User: What surface does this nanobody cover on its target, a TatD family deoxyribonuclease from Bacteroidales?

Target: MIDSHSHIYSAEFDADRDQVVRRAREAGVTHVILPNENLASLERLAAMHERWPGYVSMTIGLHPEEIGPDYEHELEAMHRKLLAAAACRYVAVGEIGIDLYWDASRRDEQMQALDTQLHWCKEAGIPFIMHCRKGLDECLAVLDNFGEPLPRGVFHSFTGTAAQVEAVRRRGDFYFGVNGIVTFKKSDVPALLPVIGLERILLETDSPYLAPVPKRGTRNESCNIPLVAACVARHLGVSVDEVERATDAGVRDLFFNRREVPHYAGGHDD

Starting nanobody: QVQLVETGGGLVQPGGSLRLSCTASGFDVEENDMTWYRQAPGKQRELVAVIDDEEDTTNYTDSVRGRFTISRDNTKNMVYLQMNSLKPEDTAVYYCNVVGRRSWGQGTQVTVSS

Folding the sequences together gives this model.
Amino acid sequence: MIDSHSHIYSAEFDADRDQVVRRAREAGVTHVILPNENLASLERLAAMHERWPGYVSMTIGLHPEEIGPDYEHELEAMHRKLLAAAACRYVAVGEIGIDLYWDASRRDEQMQALDTQLHWCKEAGIPFIMHCRKGLDECLAVLDNFGEPLPRGVFHSFTGTAAQVEAVRRRGDFYFGVNGIVTFKKSDVPALLPVIGLERILLETDSPYLAPVPKRGTRNESCNIPLVAACVARHLGVSVDEVERATDAGVRDLFFNRREVPHYAGGHDD
Amino acid sequence: QVQLVETGGGLVQPGGSLRLSCTASGFDVEENDMTWYRQAPGKQRELVAVIDDEEDTTNYTDSVRGRFTISRDNTKNMVYLQMNSLKPEDTAVYYCNVVGRRSWGQGTQVTVSS
Repeated sequence: MIDSHSHIYSAEFDADRDQVVRRAREAGVTHVILPNENLASLERLAAMHERWPGYVSMTIGLHPEEIGPDYEHELEAMHRKLLAAAACRYVAVGEIGIDLYWDASRRDEQMQALDTQLHWCKEAGIPFIMHCRKGLDECLAVLDNFGEPLPRGVFHSFTGTAAQVEAVRRRGDFYFGVNGIVTFKKSDVPALLPVIGLERILLETDSPYLAPVPKRGTRNESCNIPLVAACVARHLGVSVDEVERATDAGVRDLFFNRREVPHYAGGHDD
Repeated sequence: QVQLVETGGGLVQPGGSLRLSCTASGFDVEENDMTWYRQAPGKQRELVAVIDDEEDTTNYTDSVRGRFTISRDNTKNMVYLQMNSLKPEDTAVYYCNVVGRRSWGQGTQVTVSS
């Protein structure tokens, strides 16, 4: 199983990060995608990629909540890093998008940053990882005004309506991220699973956030992916093995252009 | 605008008690999982307590379990942390937040010293 969206590089894991990775591996998690947040956090992704070669994949991008007054300078610096990078160093431009739930005052800056970073996807030939919270209309407006064929991508942590799934799907053949929210008692995400379809679902944790039932209230970890997968399997009436095969194939298709997903071949505590 | 304002910190002797308050605006506390974090000097911010949005199920980090209690008042849009049997190791800046939010308030300083 693959965790397609985890921030296990974050400082919240500094005390036990290697054990977090070992628990994930013991639980059958074979790869983890690391969505970037800002210029400063790139160093944390790189350190983790060096520590766990072939187990984690790097991304590059400016998260919509990280859009501050100096965002254009930060974008320019990250763009130079992307252009200088060896092929396959970054598997996606992410985490990018729109978040108007926490702070709507930078809506126009978020939309401009999203457009800029979608062009990085085209330049580098890599997909996007989209964050969208209370801003899907703004996100779709950026896609509609892009002016050329859209890059491929995933809408991470999708919690919208069936009509919103169809609105996204009319713009392109996108994946949808499903995390611990699918296990929550009040969640409407289970009803979205058949609308999305298993072949367009990616499993994720969004660690440290959104620990699935029965782990609610703990710091989430990639080792919790099997709980998300079991919930998806139950609601779709398929086996966990079918969920694993379909979602792993989706990660391979989206982030690796159907090449083999890298394997960790090196030393853990051995 | 979403804002979370932490209050109720202070200086207290070991074994003492404090009650922290978090005033939320721009969103509903009732609809979210709410958290308390703390950051000691020179250390990383760590999760202390959480209360979920479904049945007010609570969870705590092991070092505070049985001493701290998270609660909320949905009518006032507030979250609380009752801290009992305080130890010097509890000295930190305490932050209220909501799951998924990346921005932090100023926090409230708790100092446990004899």

Reply: Mostly loops: the target's aromatic Y101 and W102, acidic E37 and E65 near H63, and basic K185, K186 and R216. The binder's framework also reaches helical E12 and D14. Numbering runs sequentially along each chain, not by an antibody scheme. Every structure and binding effect here is computed, not measured.

User: The first step is N32D with N59I. Binder N32, in CDR1, hydrogen-bonds to target Y101, and N59, in CDR2, lies against target G217. What happens?

Reply: Predicted binding is reduced, so the start remains the working design. No reliable pose emerges, and either substitution could be responsible.

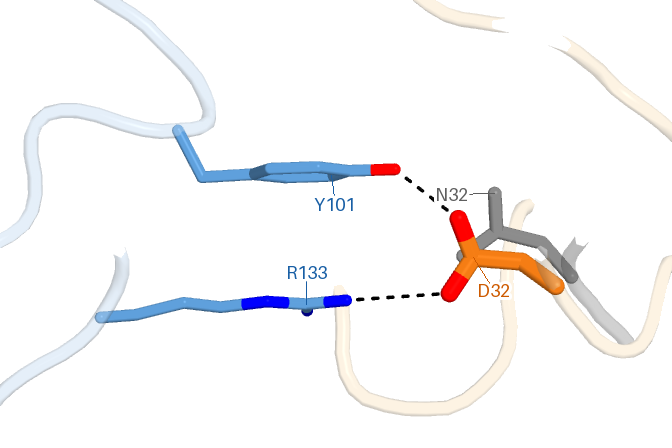
N32D near target Y101 and R133, with the old side chain gray, the new one orange and target residues blue. Only one of the repeated predictions is pictured each time, with dashes for its possible hydrogen bonds; only those that persist from model to model count as bonds in the text.

User: What about D33S with V99P? Binder D33 forms a salt bridge with target R216, and V99, in CDR3, rests on target L210.

Reply: Predicted binding is essentially unchanged, and neither is kept. Serine only grazes R216 and proline makes no lasting contact, while binder L47 now meets target G217. Despite further lost bonds, the D33 bridge appears dispensable here.

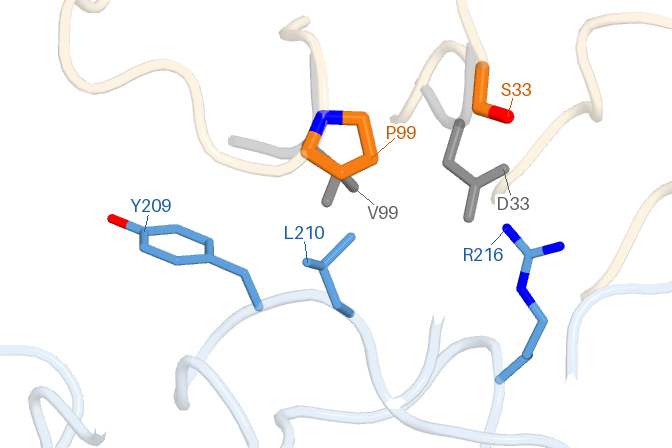
V99P and D33S with target Y209, L210 and R216.

User: And E55W, where the CDR2 glutamate pairs with target K185?

Reply: This reduces predicted binding and is dropped. The pose is uncertain, but losing the charge opposite a lysine, or adding a bulky ring, may explain it.

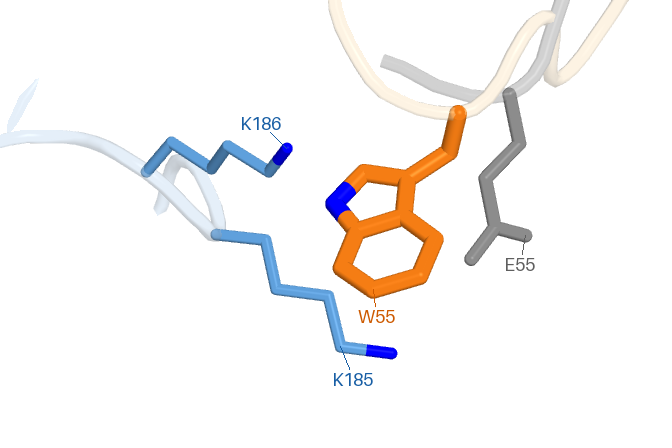
E55W beside target K185 and K186.

User: Next, D33T with E54R? Both binder residues bridge to target R216. E54 also lies along target F184, K185 and K186, hydrogen-bonding to the lysines' backbone.

Reply: Predicted binding is reduced, with no dependable pose, and both are discarded. Arginine might be repelled by this basic patch, though its effect is not isolated.

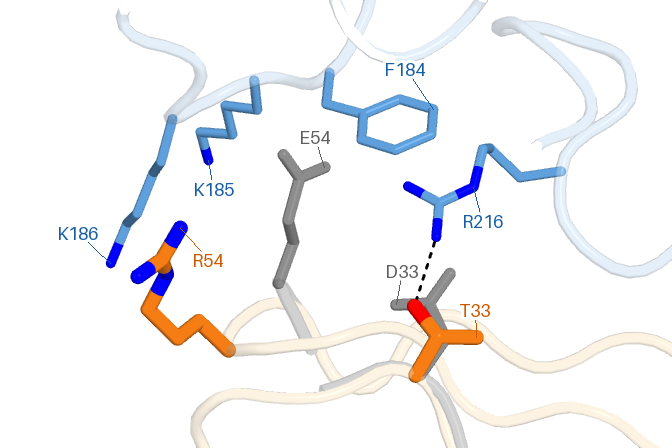
E54R and D33T with target F184, K185, K186 and R216.

User: Suppose E54Y replaces that same glutamate, while N59S alters the contact with target G217?

Reply: The pair reduces predicted binding and is set aside. No trustworthy pose results. Tyrosine probably cannot reproduce the carboxylate's bonds, but serine may contribute too.

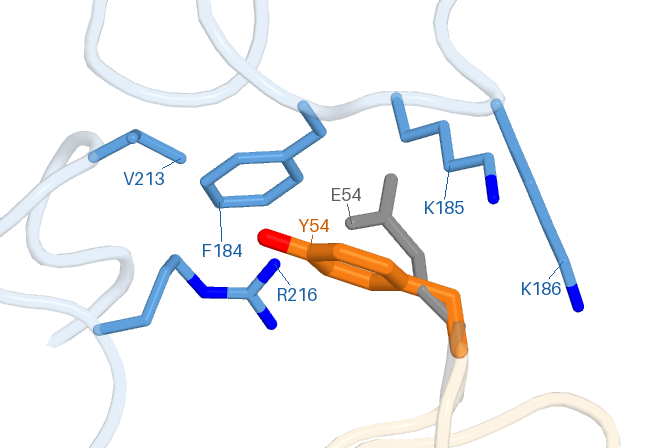
E54Y among target F184, K185, K186, V213 and R216.

User: How about F27W with R102E? Binder F27 touches target Y101. Binder R102 hydrogen-bonds to target H7 and H63 and forms salt bridges with E37, E65 and E95.

Reply: Predicted binding is reduced, so neither stays. The model cannot place the binder confidently. Glutamate facing three acids is a plausible cause, although the tryptophan is not tested separately.

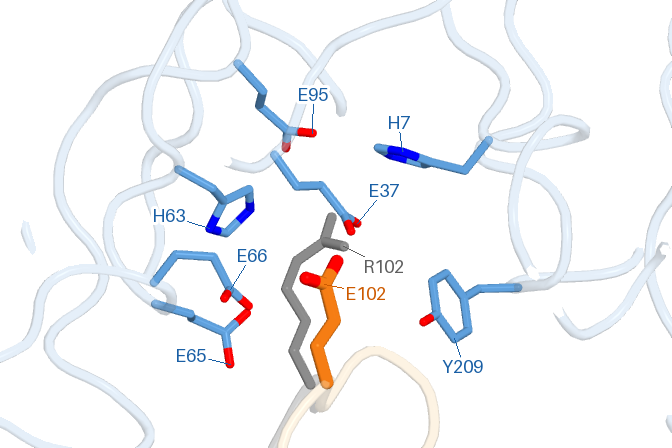
R102E with target H7, E37, H63, E65, E66, E95 and Y209.

User: What of N32F with T57I? Binder N32 has its hydrogen bond to target Y101, while T57 has no lasting contact.

Reply: They leave predicted binding about unchanged and are not adopted. Phenylalanine settles against target Y101 and W102, and isoleucine makes no consistent contact. Aromatic packing may offset the lost bonds, including binder R102's bridge to target E95.

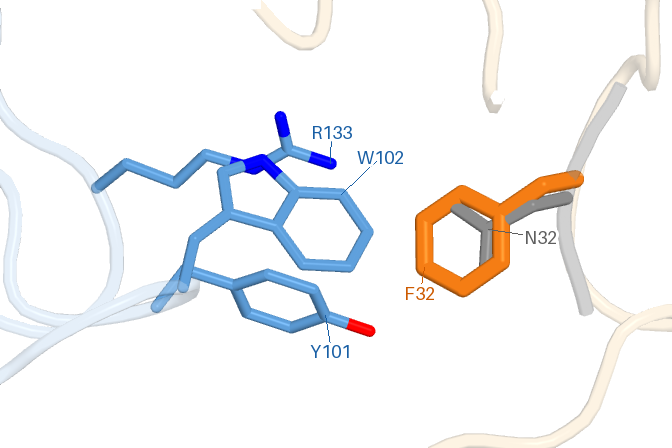
N32F beside target Y101, W102 and R133.

User: And N32T with E54I, changing the binder's links to target Y101 and to the basic patch?

Reply: Predicted binding is reduced, and the working design stands. There is no credible pose to inspect. Isoleucine cannot make glutamate's polar contacts, which may matter, but every change at binder 54 so far comes with a second substitution.

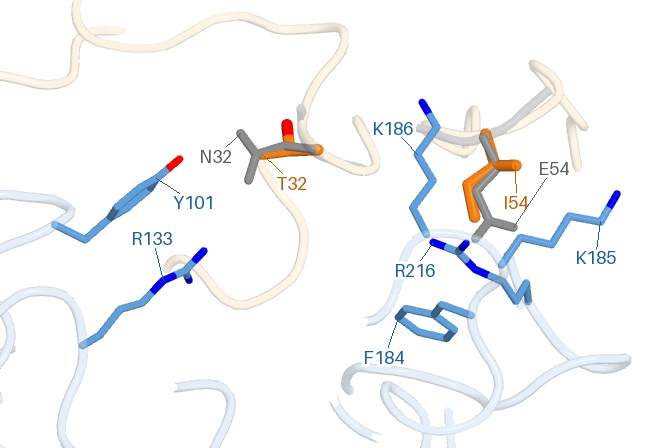
E54I and N32T with target Y101, R133, F184, K185, K186 and R216.

User: What about N32E with R102H? Binder N32 bonds to target Y101, and binder R102 to the acidic cluster.

Reply: Predicted binding is improved, and both enter the working design. Glutamate keeps the Y101 hydrogen bond, packs against that ring and adds a salt bridge to target R133, perhaps because it reaches farther than aspartate. Histidine gives up arginine's salt bridges but stays against target E37, H63 and E65 and hydrogen-bonds to E66. The credit cannot be divided.

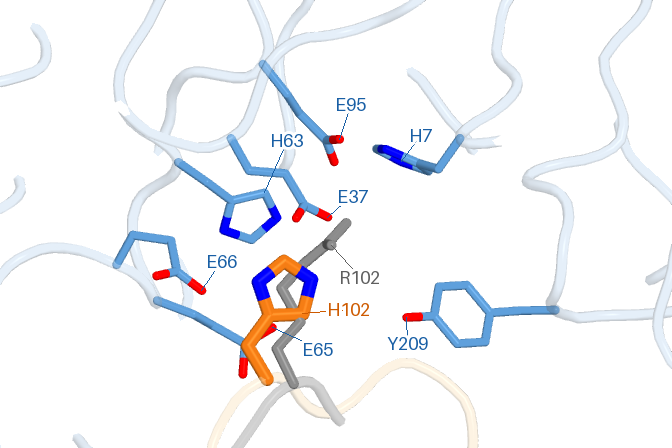
R102H with target H7, E37, H63, E65, E66, E95 and Y209.

User: Then D53S with V98P? Binder D53 bridges to target R216 and has a backbone hydrogen bond to K186. Binder V98 leans on target W102.

Reply: These improve predicted binding, and both are carried forward. Serine hardly reaches either partner, binder E54 also loses its R216 bridge, and proline stays on W102. The contacts do not explain the gain, though proline might stiffen the base of CDR3.

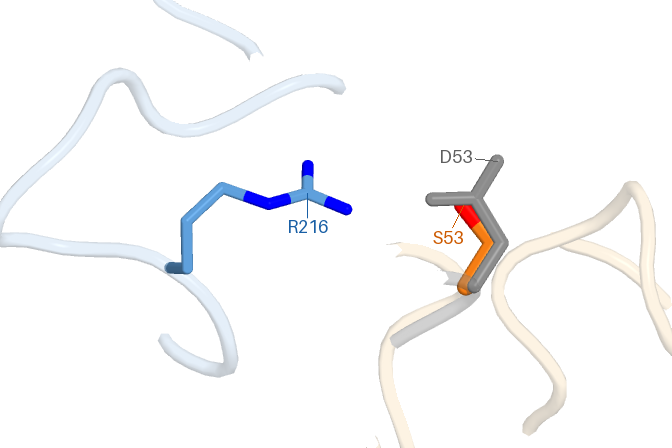
D53S near target R216.

User: How does E32L with G100L fare? Binder E32 contacts target Y101, W102 and R133, while G100 just brushes target E65, W102 and Y209.

Reply: Predicted binding is reduced, and both are dropped. L32 retains the aromatic packing without the polar bonds. L100 meets target Y209 and L210, but binder H102 loses its E37 contact and backbone bond to E65. The added packing apparently does not cover these losses.

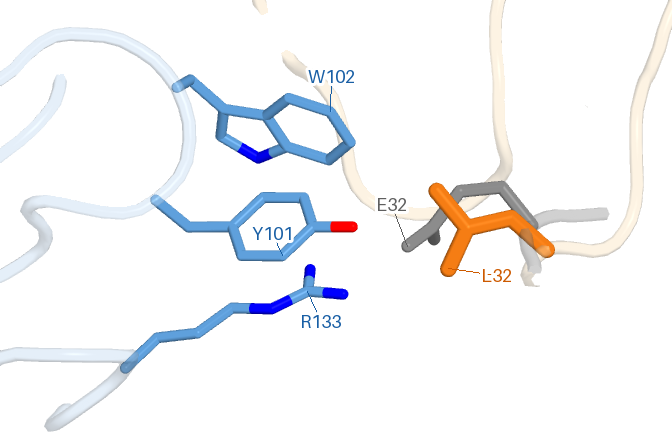
E32L beside target Y101, W102 and R133.

User: And P98R with R101Y, where both binder residues rest on target W102?

Reply: Predicted binding is greatly reduced, so neither is retained. No convincing pose forms. Changing two of the tryptophan's partners together may disrupt the fit around it.

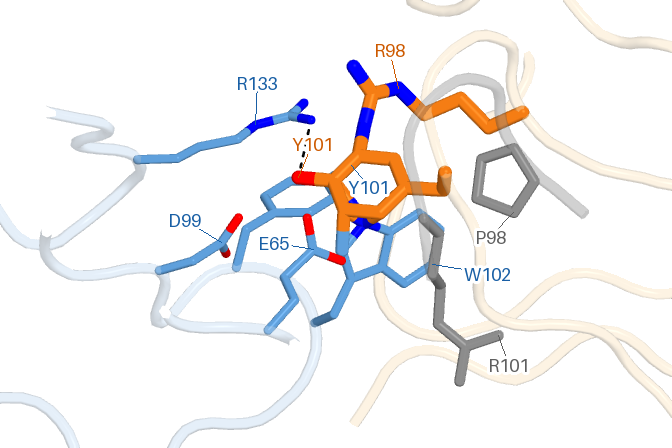
R101Y and P98R with target E65, D99, Y101, W102 and R133.

User: What about E32V with R101N? Both binder residues touch target W102, and E32 also bonds to Y101 and R133.

Reply: Again predicted binding is sharply reduced, the pose is unresolved, and the working design stays. Valine cannot form the R133 bridge, and asparagine may be too short to cover the tryptophan.

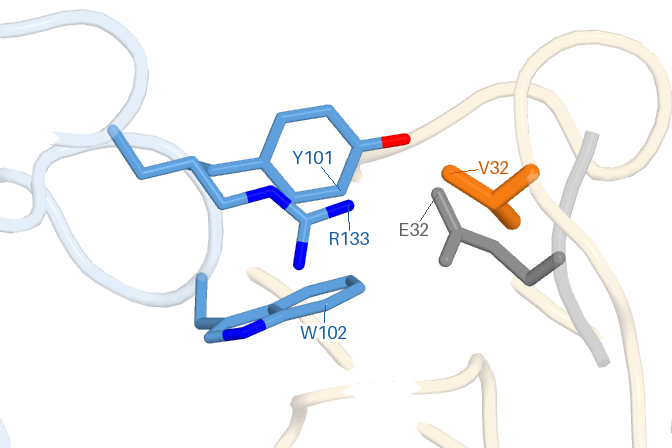
E32V near target Y101, W102 and R133.

User: Next, E55Y with H102K? Binder E55 pairs with target K185, and binder H102 contacts target E37, H63, E65 and E66.

Reply: Predicted binding is reduced, and neither is kept. Tyrosine merely packs against K185. Lysine gains a salt bridge to E37 but lacks the hydrogen bonds to E65 and E66. Since E55W also reduces predicted binding, the missing acid is a reasonable suspect.

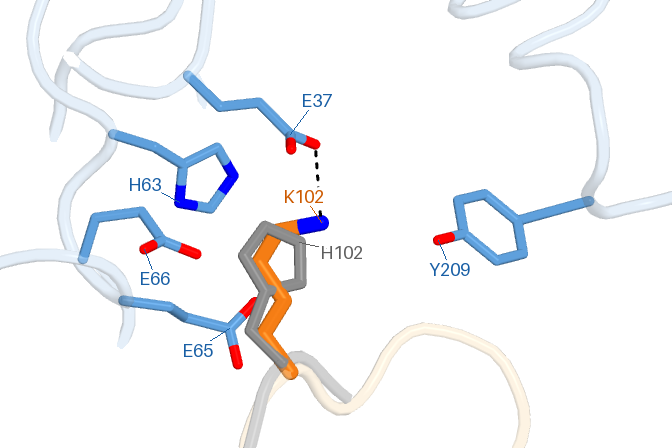
H102K with target E37, H63, E65, E66 and Y209.

User: And R101E alone, replacing the binder arginine that lies on target W102?

Reply: Predicted binding is greatly reduced, and the arginine stays. No pose is dependable, but this step isolates the position. Arginine's long, flat, positive side chain probably suits the tryptophan ring in a way that glutamate, asparagine and tyrosine do not.

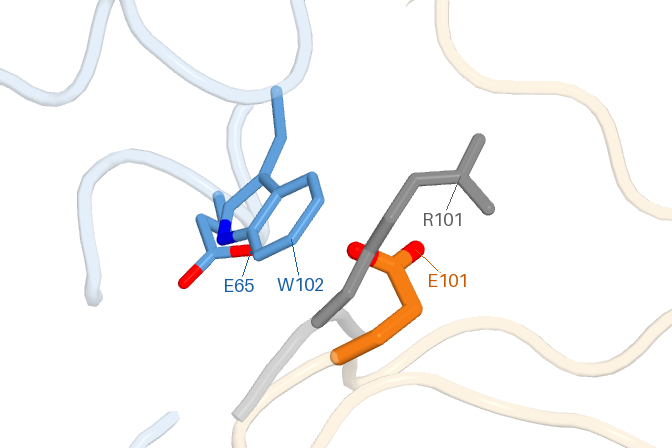
R101E beside target E65 and W102.

User: What about D52T? This CDR2 aspartate packs against target R216 and forms a salt bridge with it.

Reply: Predicted binding is improved, and T52 joins the working design. Threonine keeps the packing without the bridge, while binder E54 loses its contact with target F184 and its bond to the K185 backbone. The contacts leave the gain unexplained, though less crowding of negative charge in CDR2 might help.

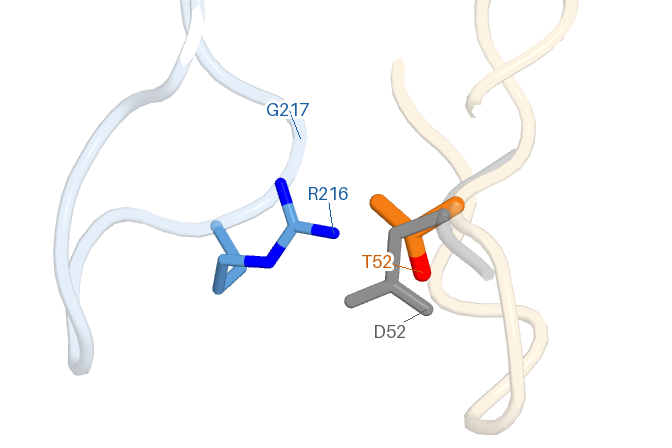
D52T near target R216 and G217.

User: Which design is best overall, and what does this target want?

Reply: The best carries N32E, D52T, D53S, V98P and R102H. Its predicted binding is greatly improved over the start, with a confidently modelled interface.

Final nanobody: QVQLVETGGGLVQPGGSLRLSCTASGFDVEEEDMTWYRQAPGKQRELVAVITSEEDTTNYTDSVRGRFTISRDNTKNMVYLQMNSLKPEDTAVYYCNPVGRHSWGQGTQVTVSS

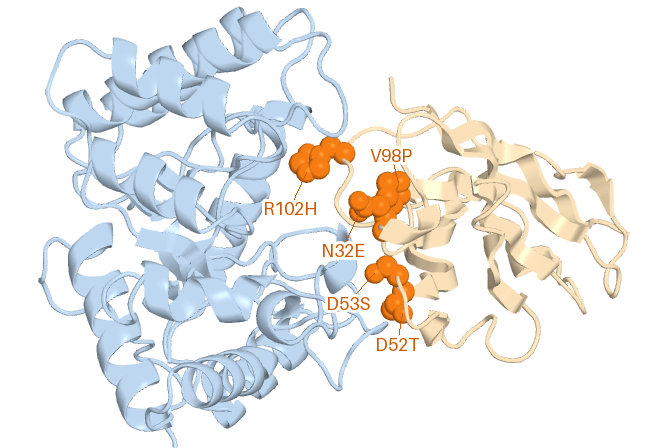
The final complex, with the target pale blue, the binder pale orange and side chains that differ from the start as orange spheres.

The predictions favor surrounding target W102 with binder V2, F27, E32, P98 and R101, and the arginine has the clearest support. They favor glutamate at binder 32, reaching target Y101 and R133, and histidine at binder 102, against the acidic cluster, although these two arrive together. Binder Y37 and Q44 add hydrogen bonds to target E12 and D14.

At the basic patch, the favored design keeps binder D33, E54 and E55 but has small, neutral polar residues at 52 and 53, so more salt bridges are not automatically better. The predictions argue against replacing binder R101 or putting aromatic rings at 55. Less certainly, because those substitutions come in pairs, they argue against replacing E54, using aliphatic side chains at 32 or placing an acid at 102.